The nanobody in this study covered a helical surface of a ComR tetratricopeptide domain-containing protein from Streptococcus, a patch where valines and aromatic rings lay among charged and polar side chains. Every structure and every effect on binding described here was computed, not measured.

Target sequence: MLKPINHQIIEESTNYQHKLVVYVFEAKYYLEVENDKEKVEELYEKAIAFAKMLNDDILVKYLKMEKENDLARF

Starting nanobody: QVQLVESGGGSVQPGGSLRLSCVVSGYTFEVLMVGWFRQVPGKGLEWVSGIVILDGETYYADSVKGRFTISQDNAKNTVYLQMNSLKPEDTAMYYCAALALDEYNPSLRLYWGKGTQVTVSS

Backbone model:
């Protein structure tokens, strides 16, 4: 793990938008810099979970599409 | 196209201060988060700090917490990194990166600046 954003701080936040944005930021970092498929998948799953908590079905579908596109690069 | 330009790097003595700026420009639909990373030659990138633009929530690596402060001025599309109590180990090329969606790209992407050098030595 290359010293990414501290997940403990993220999990203590009650603002689901913050958690979602941070997870997507980190997923894109691991995609572009580390080329780490497992971390990309893990972080997208967390972002999608928070989008579901927001009851934002359009956002859930968007994130699933982004996840599939990014994972296909491996 | 989204462009990021860092500035404010330079040489200082240990204990000194510098303020880095990251100006985000181009035709952007939305910038969601900006982060600072640093790299010593021959080593990997290290995350330093981040700010979520919508509400200003900030995050720091343990190695800089209490010494560095990230902030934003949305009227200027600029994110700052105030670096105090600088140490020789803070010497690195500093890059900002933005998670953004622009007019011409429907996918979120990270956009990177070219970097600004910080050197802390006596």

Residues were numbered sequentially along each chain, without an antibody numbering scheme. At the start, the binder's CDR1 loop lay against target V21, V22 and F25, CDR2 covered the area around target H18, and CDR3 reached from target V24, F25, K28 and Y29 across to Y62 and E66. The framework also touched the target. Each variant was made by editing the template, meaning the best binder so far.

## Variant 1: V52->I and E57->P

In CDR2, V52 only grazed target H18 and V22, while E57 lay against H18 and hydrogen-bonded to it. With both edits, predicted affinity increased greatly, and this variant became the template. I52 packed against target H18 and V21, and P57 stayed on H18 without the hydrogen bond. The larger isoleucine may have filled a gap and proline may have stiffened the loop, but their contributions could not be separated.

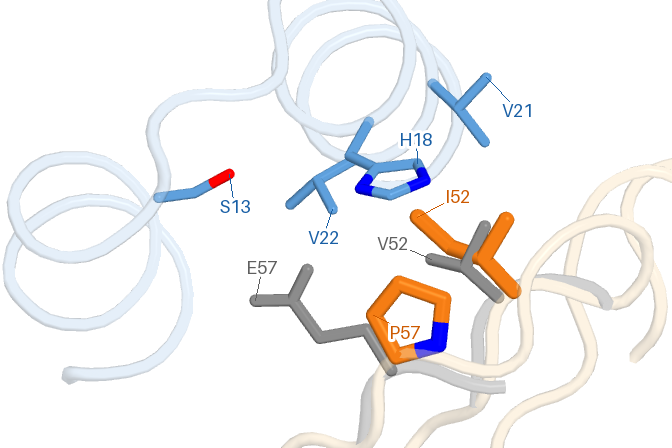
V52->I and E57->P beside target S13, H18, V21 and V22, with old side chains in gray, new ones in orange and target residues in blue. Each close-up shows one of several predicted models, with close polar atoms joined by dashes; some don't hold up in repeat predictions, and the text doesn't count them.

## Variant 2: D102->N

D102, in CDR3, had no consistent contact with the target. Exchanging its acid for an amide was predicted to be tolerated, without gain, and the template stayed. N102 found no partner either, which probably explained why the charge mattered little. A contact between framework W47 and target L2 disappeared at no evident cost.

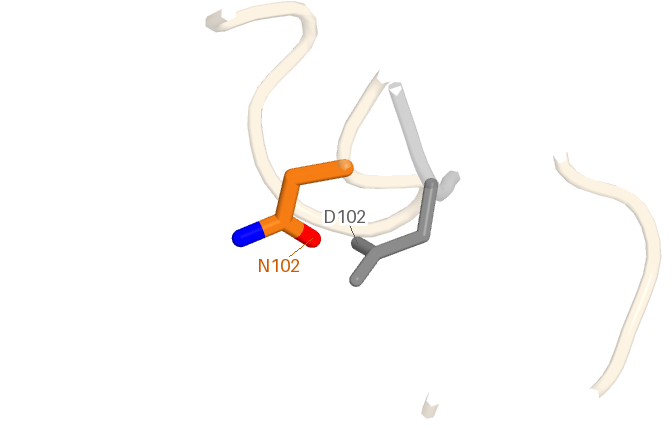
D102->N, with no target residue near enough to be drawn.

## Variant 3: L110->S

The CDR3 residue L110 nestled against target F25, K28 and Y29. Serine here was computed to be strongly unfavorable and was discarded. The binder could no longer be placed reliably on the target. A small hydroxyl side chain presumably could not replace leucine's nonpolar cover over the aromatic rings and the lysine's hydrocarbon stem.

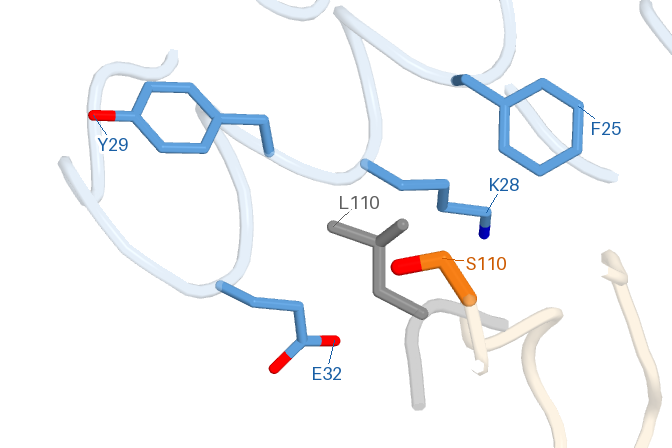
L110->S with target F25, K28, Y29 and E32.

## Variant 4: P57->Q and P106->V

P57 in CDR2 rested on target H18, and the backbone of P106 in CDR3 hydrogen-bonded to target Y62. Replacing both prolines gave a variant inferior by the score, so both were retained. Q57 still met H18, but V106 lost the hydrogen bond and only brushed target Y62 and E66. Binder W47 also left target L2. The missing bond or looser loops could have been responsible.

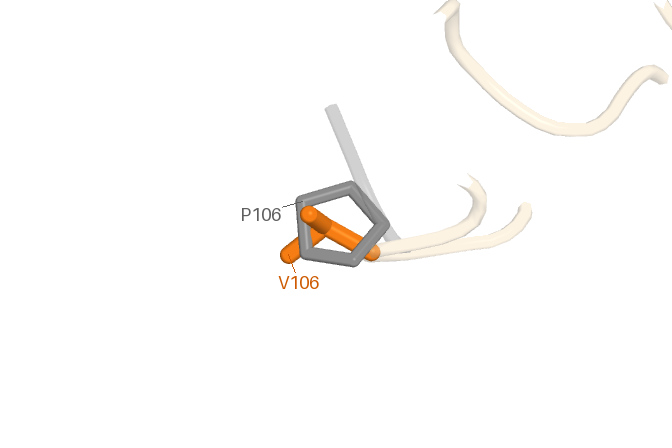
P106->V, with no target residue within drawing distance.

## Variant 5: L99->V

L99 in CDR3 sat against target V24 and F25. When it was shortened to valine, predicted affinity decreased sharply, and the edit was dropped. No dependable bound arrangement emerged. Since valine is also hydrophobic, the result suggested that this site needed leucine's reach and shape as well as its nonpolar character.

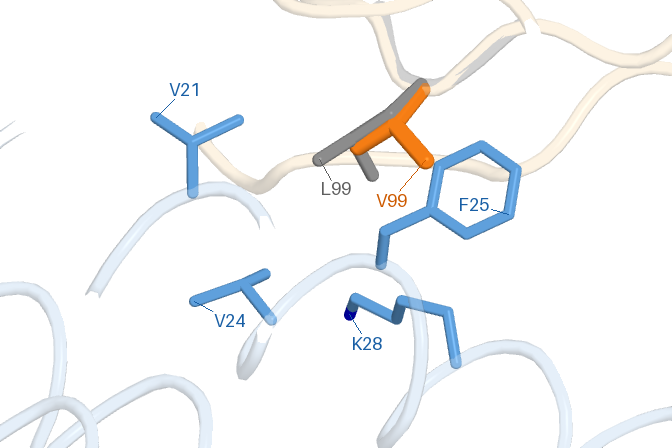
L99->V, with the variant overlaid on the earlier design's pose, near target V21, V24, F25 and K28.

## Variant 6: D55->E

D55 in CDR2 touched target H18 and formed a hydrogen bond with it. Lengthening the acid by one carbon left predicted affinity essentially unchanged, and the template was kept. E55 made no lasting contact with the target, so the original bond probably contributed little, as is common where water competes for polar groups.

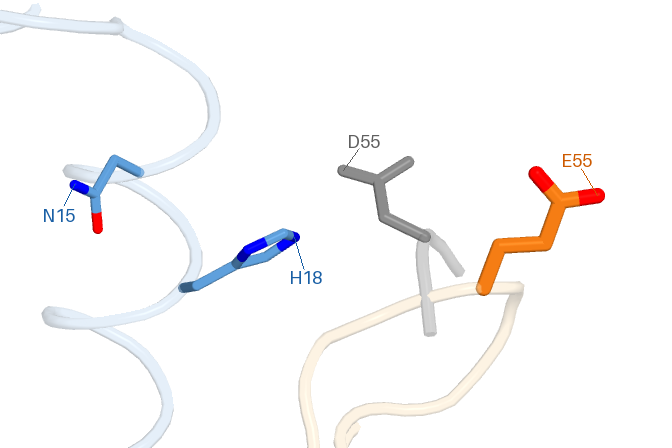
D55->E next to target N15 and H18.

## Variant 7: Y59->W and L110->H

Y59 in CDR2 contacted target I9 and V22, and L110 covered target F25, K28 and Y29. Together the edits were predicted to be severely damaging, and neither was carried forward. The modelled complex was too uncertain for its contacts to be read. A flat, polar histidine plausibly fitted leucine's site poorly, although the bulky tryptophan could also have contributed.

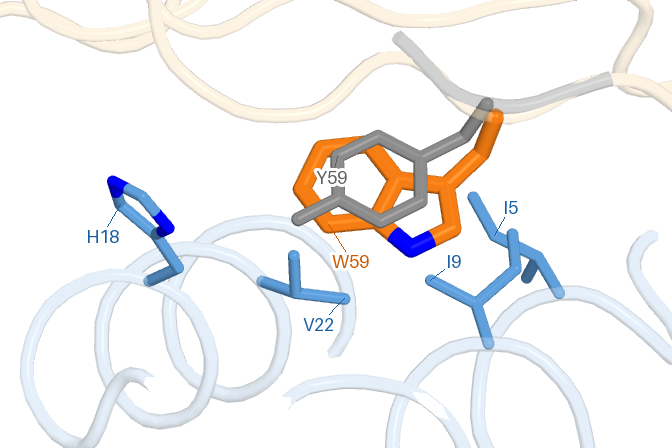
Y59->W, with the variant superimposed on the earlier design's pose, among target I5, I9, H18 and V22.

## Variant 8: D55->L and Y59->W

Both edits fell in CDR2, where D55 hydrogen-bonded to target H18 and Y59 touched target I9 and V22. The pair was computed to be unfavorable and was set aside. The binder shifted: L55 scarcely reached H18, W59 kept only V22, and binder W47 lost target L2. Because variant 6 had lost the D55 bond harmlessly, the larger ring was a reasonable suspect, though it was never tested alone.

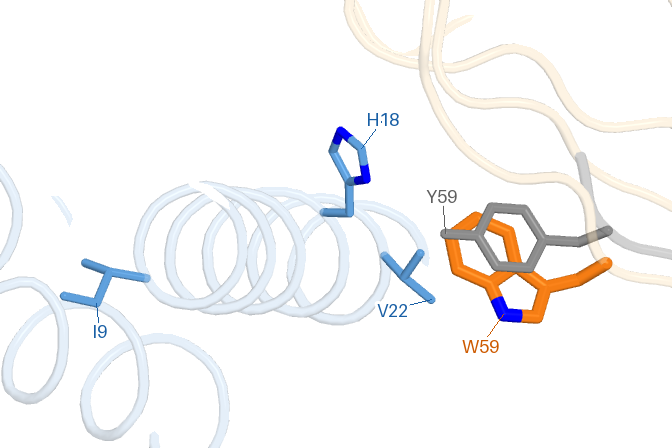
Y59->W with target I9, H18 and V22.

## Variant 9: L108->I

L108 in CDR3 made backbone hydrogen bonds to target K28 and Y62 and also leaned on Y62. By the score, isoleucine was neither superior nor inferior, so leucine remained. I108 preserved these interactions, while binder L99 gained contact with target K28 and binder W47 lost target L2. Bonds made by the backbone probably left room for a similar side chain.

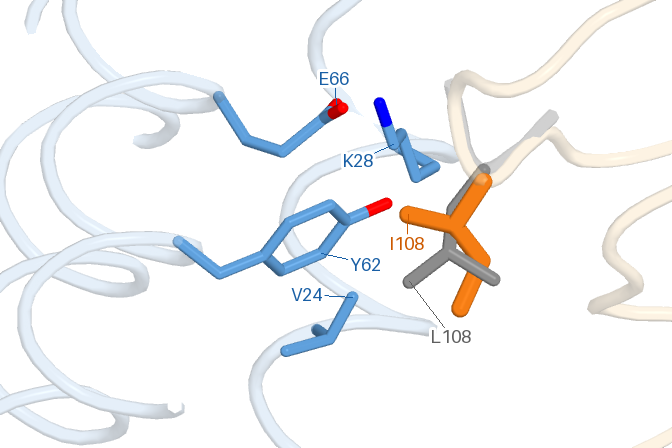
L108->I among target V24, K28, Y62 and E66.

## Variant 10: L99->V and S107->F

Within CDR3, L99 met target V24 and F25, and S107 hydrogen-bonded to target E66. A large decrease in predicted affinity followed these edits, and the template stood. The binder's position was unresolved. L99->V had done comparable harm alone, so little could be learned about the phenylalanine.

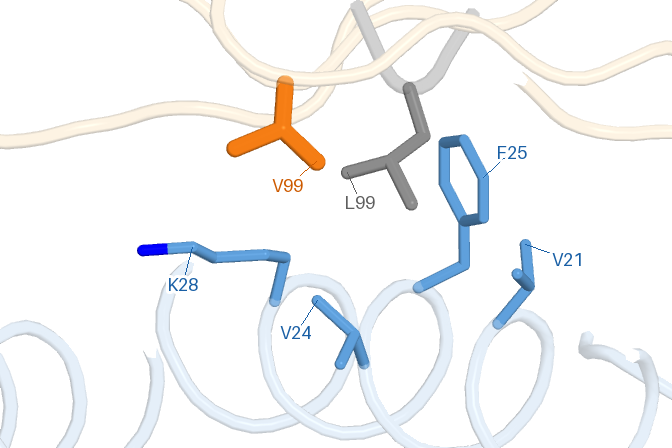
L99->V beside target V21, V24, F25 and K28.

## Variant 11: D55->E and L110->I

This variant altered D55, the hydrogen-bond partner of target H18, and L110, which lay on target F25, K28 and Y29. It was far inferior by the score and was not kept. E55 lost its hold on H18, and I110 retained F25 and K28 but missed Y29. Binder W47 parted from target L2, and binder P106 lost its backbone bond to target Y62.

As D55->E alone had been neutral, L110->I was the likely cause. Isoleucine branches closer to the backbone than leucine, and that difference, tolerated at position 108, apparently disturbed the fit here.

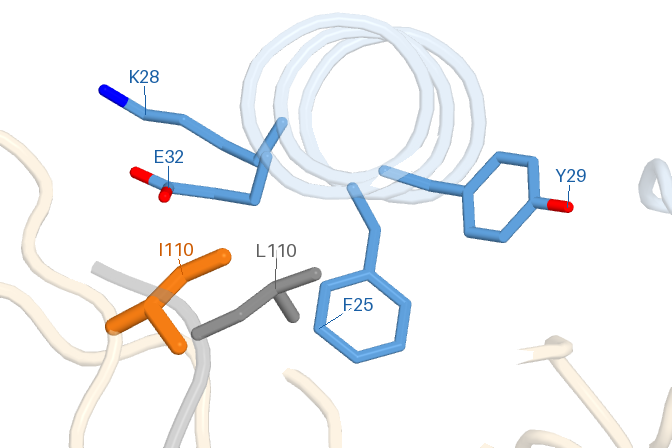
L110->I with target F25, K28, Y29 and E32.

## Variant 12: S107->F and L110->G

S107 supplied a hydrogen bond to target E66, while L110 packed against target F25, K28 and Y29. The combination was computed to be highly unfavorable, leaving the template in place. No trustworthy model of the complex resulted. Glycine removed the leucine side chain entirely and probably left a cavity, while phenylalanine could not offer serine's hydroxyl; either loss might have mattered.

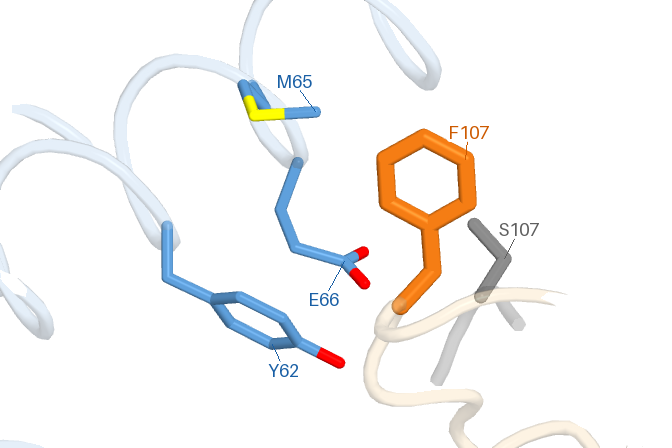
S107->F near target Y62, M65 and E66.

## Variant 13: Y59->G and L110->I

Before these edits, Y59 rested against target I9 and V22, and L110 against target F25, K28 and Y29. Predicted affinity decreased steeply, and the variant was rejected. It had no well-defined placement on the target. Isoleucine at 110 was already suspect, and removing the tyrosine ring may have weakened the CDR2 side of the interface too.

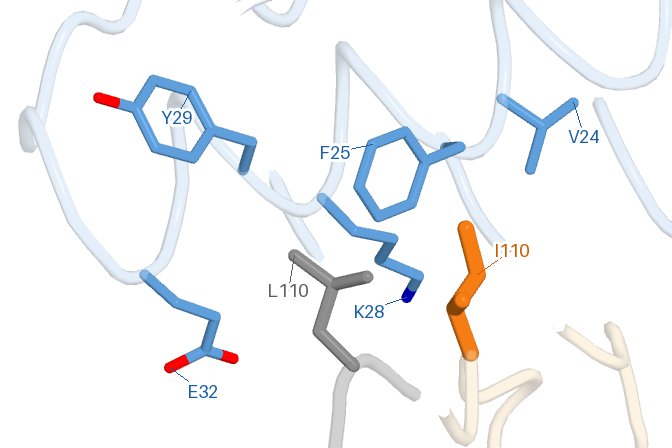
L110->I amid target V24, F25, K28, Y29 and E32.

## Variant 14: Y59->M and P106->F

Y59 in CDR2 touched target I9 and V22, and P106 in CDR3 bonded through its backbone to target Y62. These edits were predicted to be advantageous, and both entered the template. M59 contacted V22 alone, and F106 kept the backbone bond. The contacts did not explain the gain, and neither edit could be credited individually.

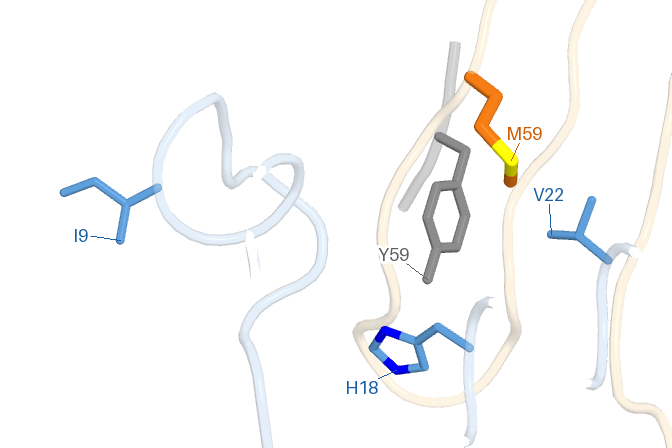
Y59->M beside target I9, H18 and V22.

## Variant 15: S107->R

In the new template, S107 of CDR3 only skimmed target Y62 and E66. Arginine increased predicted affinity and was carried forward. R107 lay along target E66 and N69 and formed salt bridges with target E66 and D70. Its long, positive side chain reached an acidic patch that serine could hardly engage, which seemingly outweighed repulsion from nearby target K28.

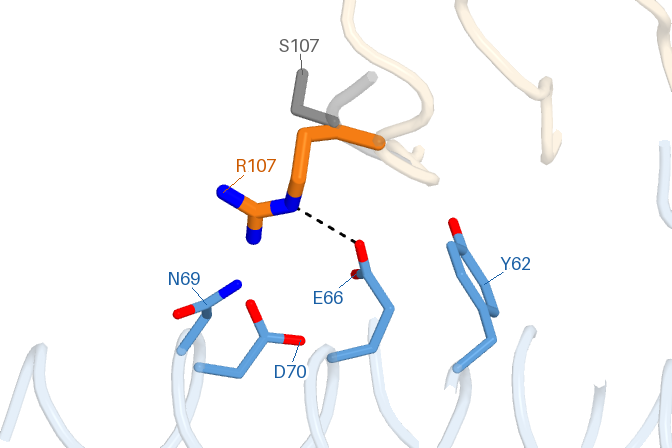
S107->R with target Y62, E66, N69 and D70.

## Variant 16: M33->W

The binder's M33, in CDR1, fitted against target V21, V22 and F25. Tryptophan was predicted to be very damaging, so methionine stayed. W33 still touched V21 and F25 but lost V22, and framework F37 lost target Y29. The rigid double ring was probably too bulky for a space that flexible methionine could follow.

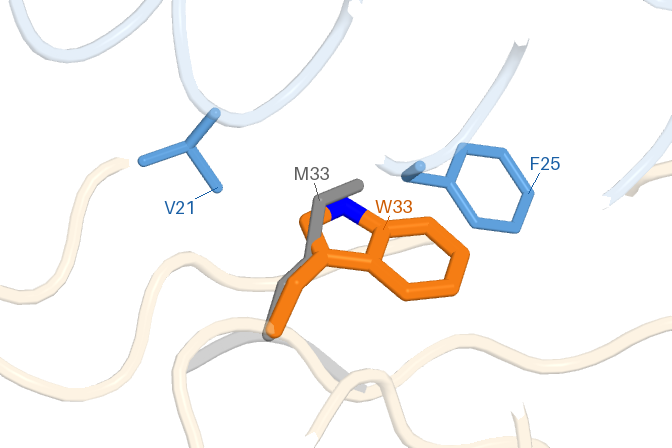
M33->W, with the old binder overlaid on the new pose, beside target V21 and F25.

## Variant 17: L101->H and L110->M

In CDR3, L101 made only glancing contact with target Y62, whereas L110 sat against target F25, K28 and Y29. The variant proved inferior by the score, and the template was unchanged. Yet H101 gained a hydrogen bond to Y62, M110 kept leucine's partners, and binder W47 picked up target N6. These contacts did not account for the decline. Taking histidine out of water or ordering a flexible methionine might have carried a cost.

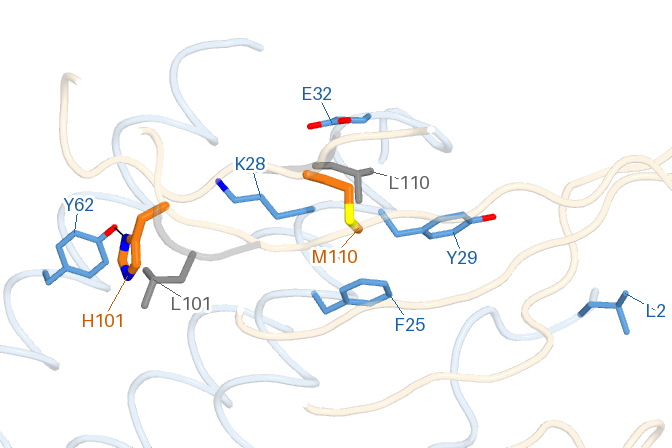
L110->M and L101->H with target L2, F25, K28, Y29, E32 and Y62.

## Variant 18: M59->T and L110->Q

M59 in CDR2 lay on target V22, and L110 in CDR3 on target F25, K28 and Y29. Making both more polar was computed to be very unfavorable, and neither edit was adopted. The prediction gave no credible binding geometry. Threonine may have been too short and glutamine's amide ill suited to the aromatic surface, but their effects were not isolated.

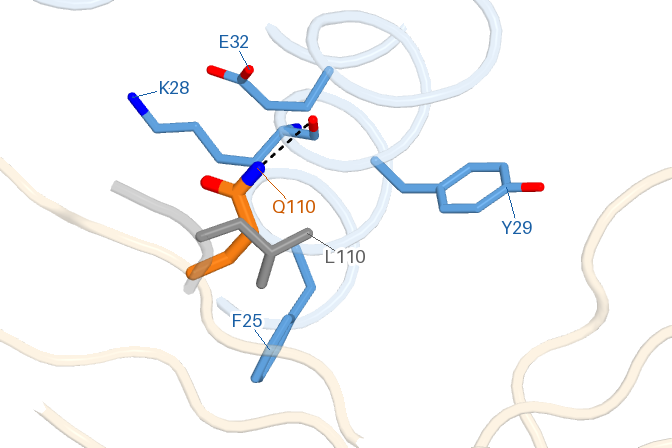
L110->Q near target F25, K28, Y29 and E32.

## The resulting design and the target's preferences

The best design overall was variant 15, which carried V52->I, E57->P, Y59->M, P106->F and S107->R. Its predicted affinity was far above that of the starting nanobody, and its interface was modelled with confidence.

Final nanobody: QVQLVESGGGSVQPGGSLRLSCVVSGYTFEVLMVGWFRQVPGKGLEWVSGIIILDGPTMYADSVKGRFTISQDNAKNTVYLQMNSLKPEDTAMYYCAALALDEYNFRLRLYWGKGTQVTVSS

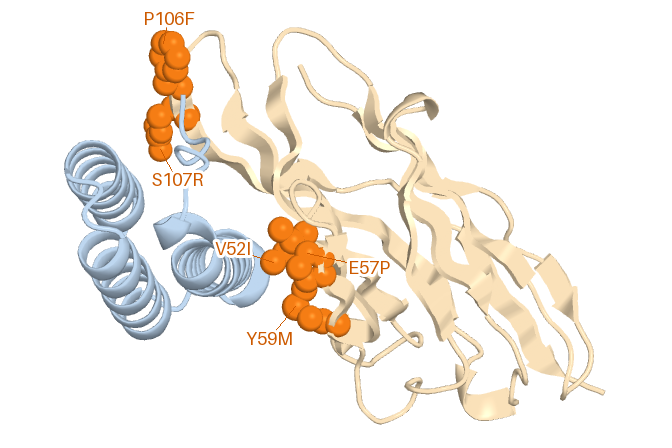
The whole final complex, with the target in pale blue, the binder in pale orange and the side chains that differ from the start as orange spheres.

The predictions favored a closely fitted hydrophobic center around target F25, made of flexible methionine at binder position 33 and leucines at 99 and 110. Framework F37, L45 and W112, which were never edited, extended this cover over target Y29 and V33, with W112 also hydrogen-bonding to target E32.

Toward target H18 and V22, the favored binder residues were nonpolar: I52 and P57, which arrived together, and M59, which arrived with F106. On the other flank, the predictions favored a long, positive side chain at binder position 107, facing target E66 and D70. Beside it, binder positions 106 and 108 made backbone hydrogen bonds to target Y62, and 108 also to target K28. Conservative edits at binder positions 55, 102 and 108 were tolerated but brought no gain.

The edits to avoid, by these predictions, were tryptophan at binder position 33, the shorter valine at 99, and replacement of L110, since every variant lacking that leucine fared worse, even with isoleucine or methionine. Tryptophan, glycine and threonine at binder position 59 also appeared only in inferior variants, though always alongside another edit. At the center of this surface, the predictions favored side chains that matched its shape as well as its hydrophobic character.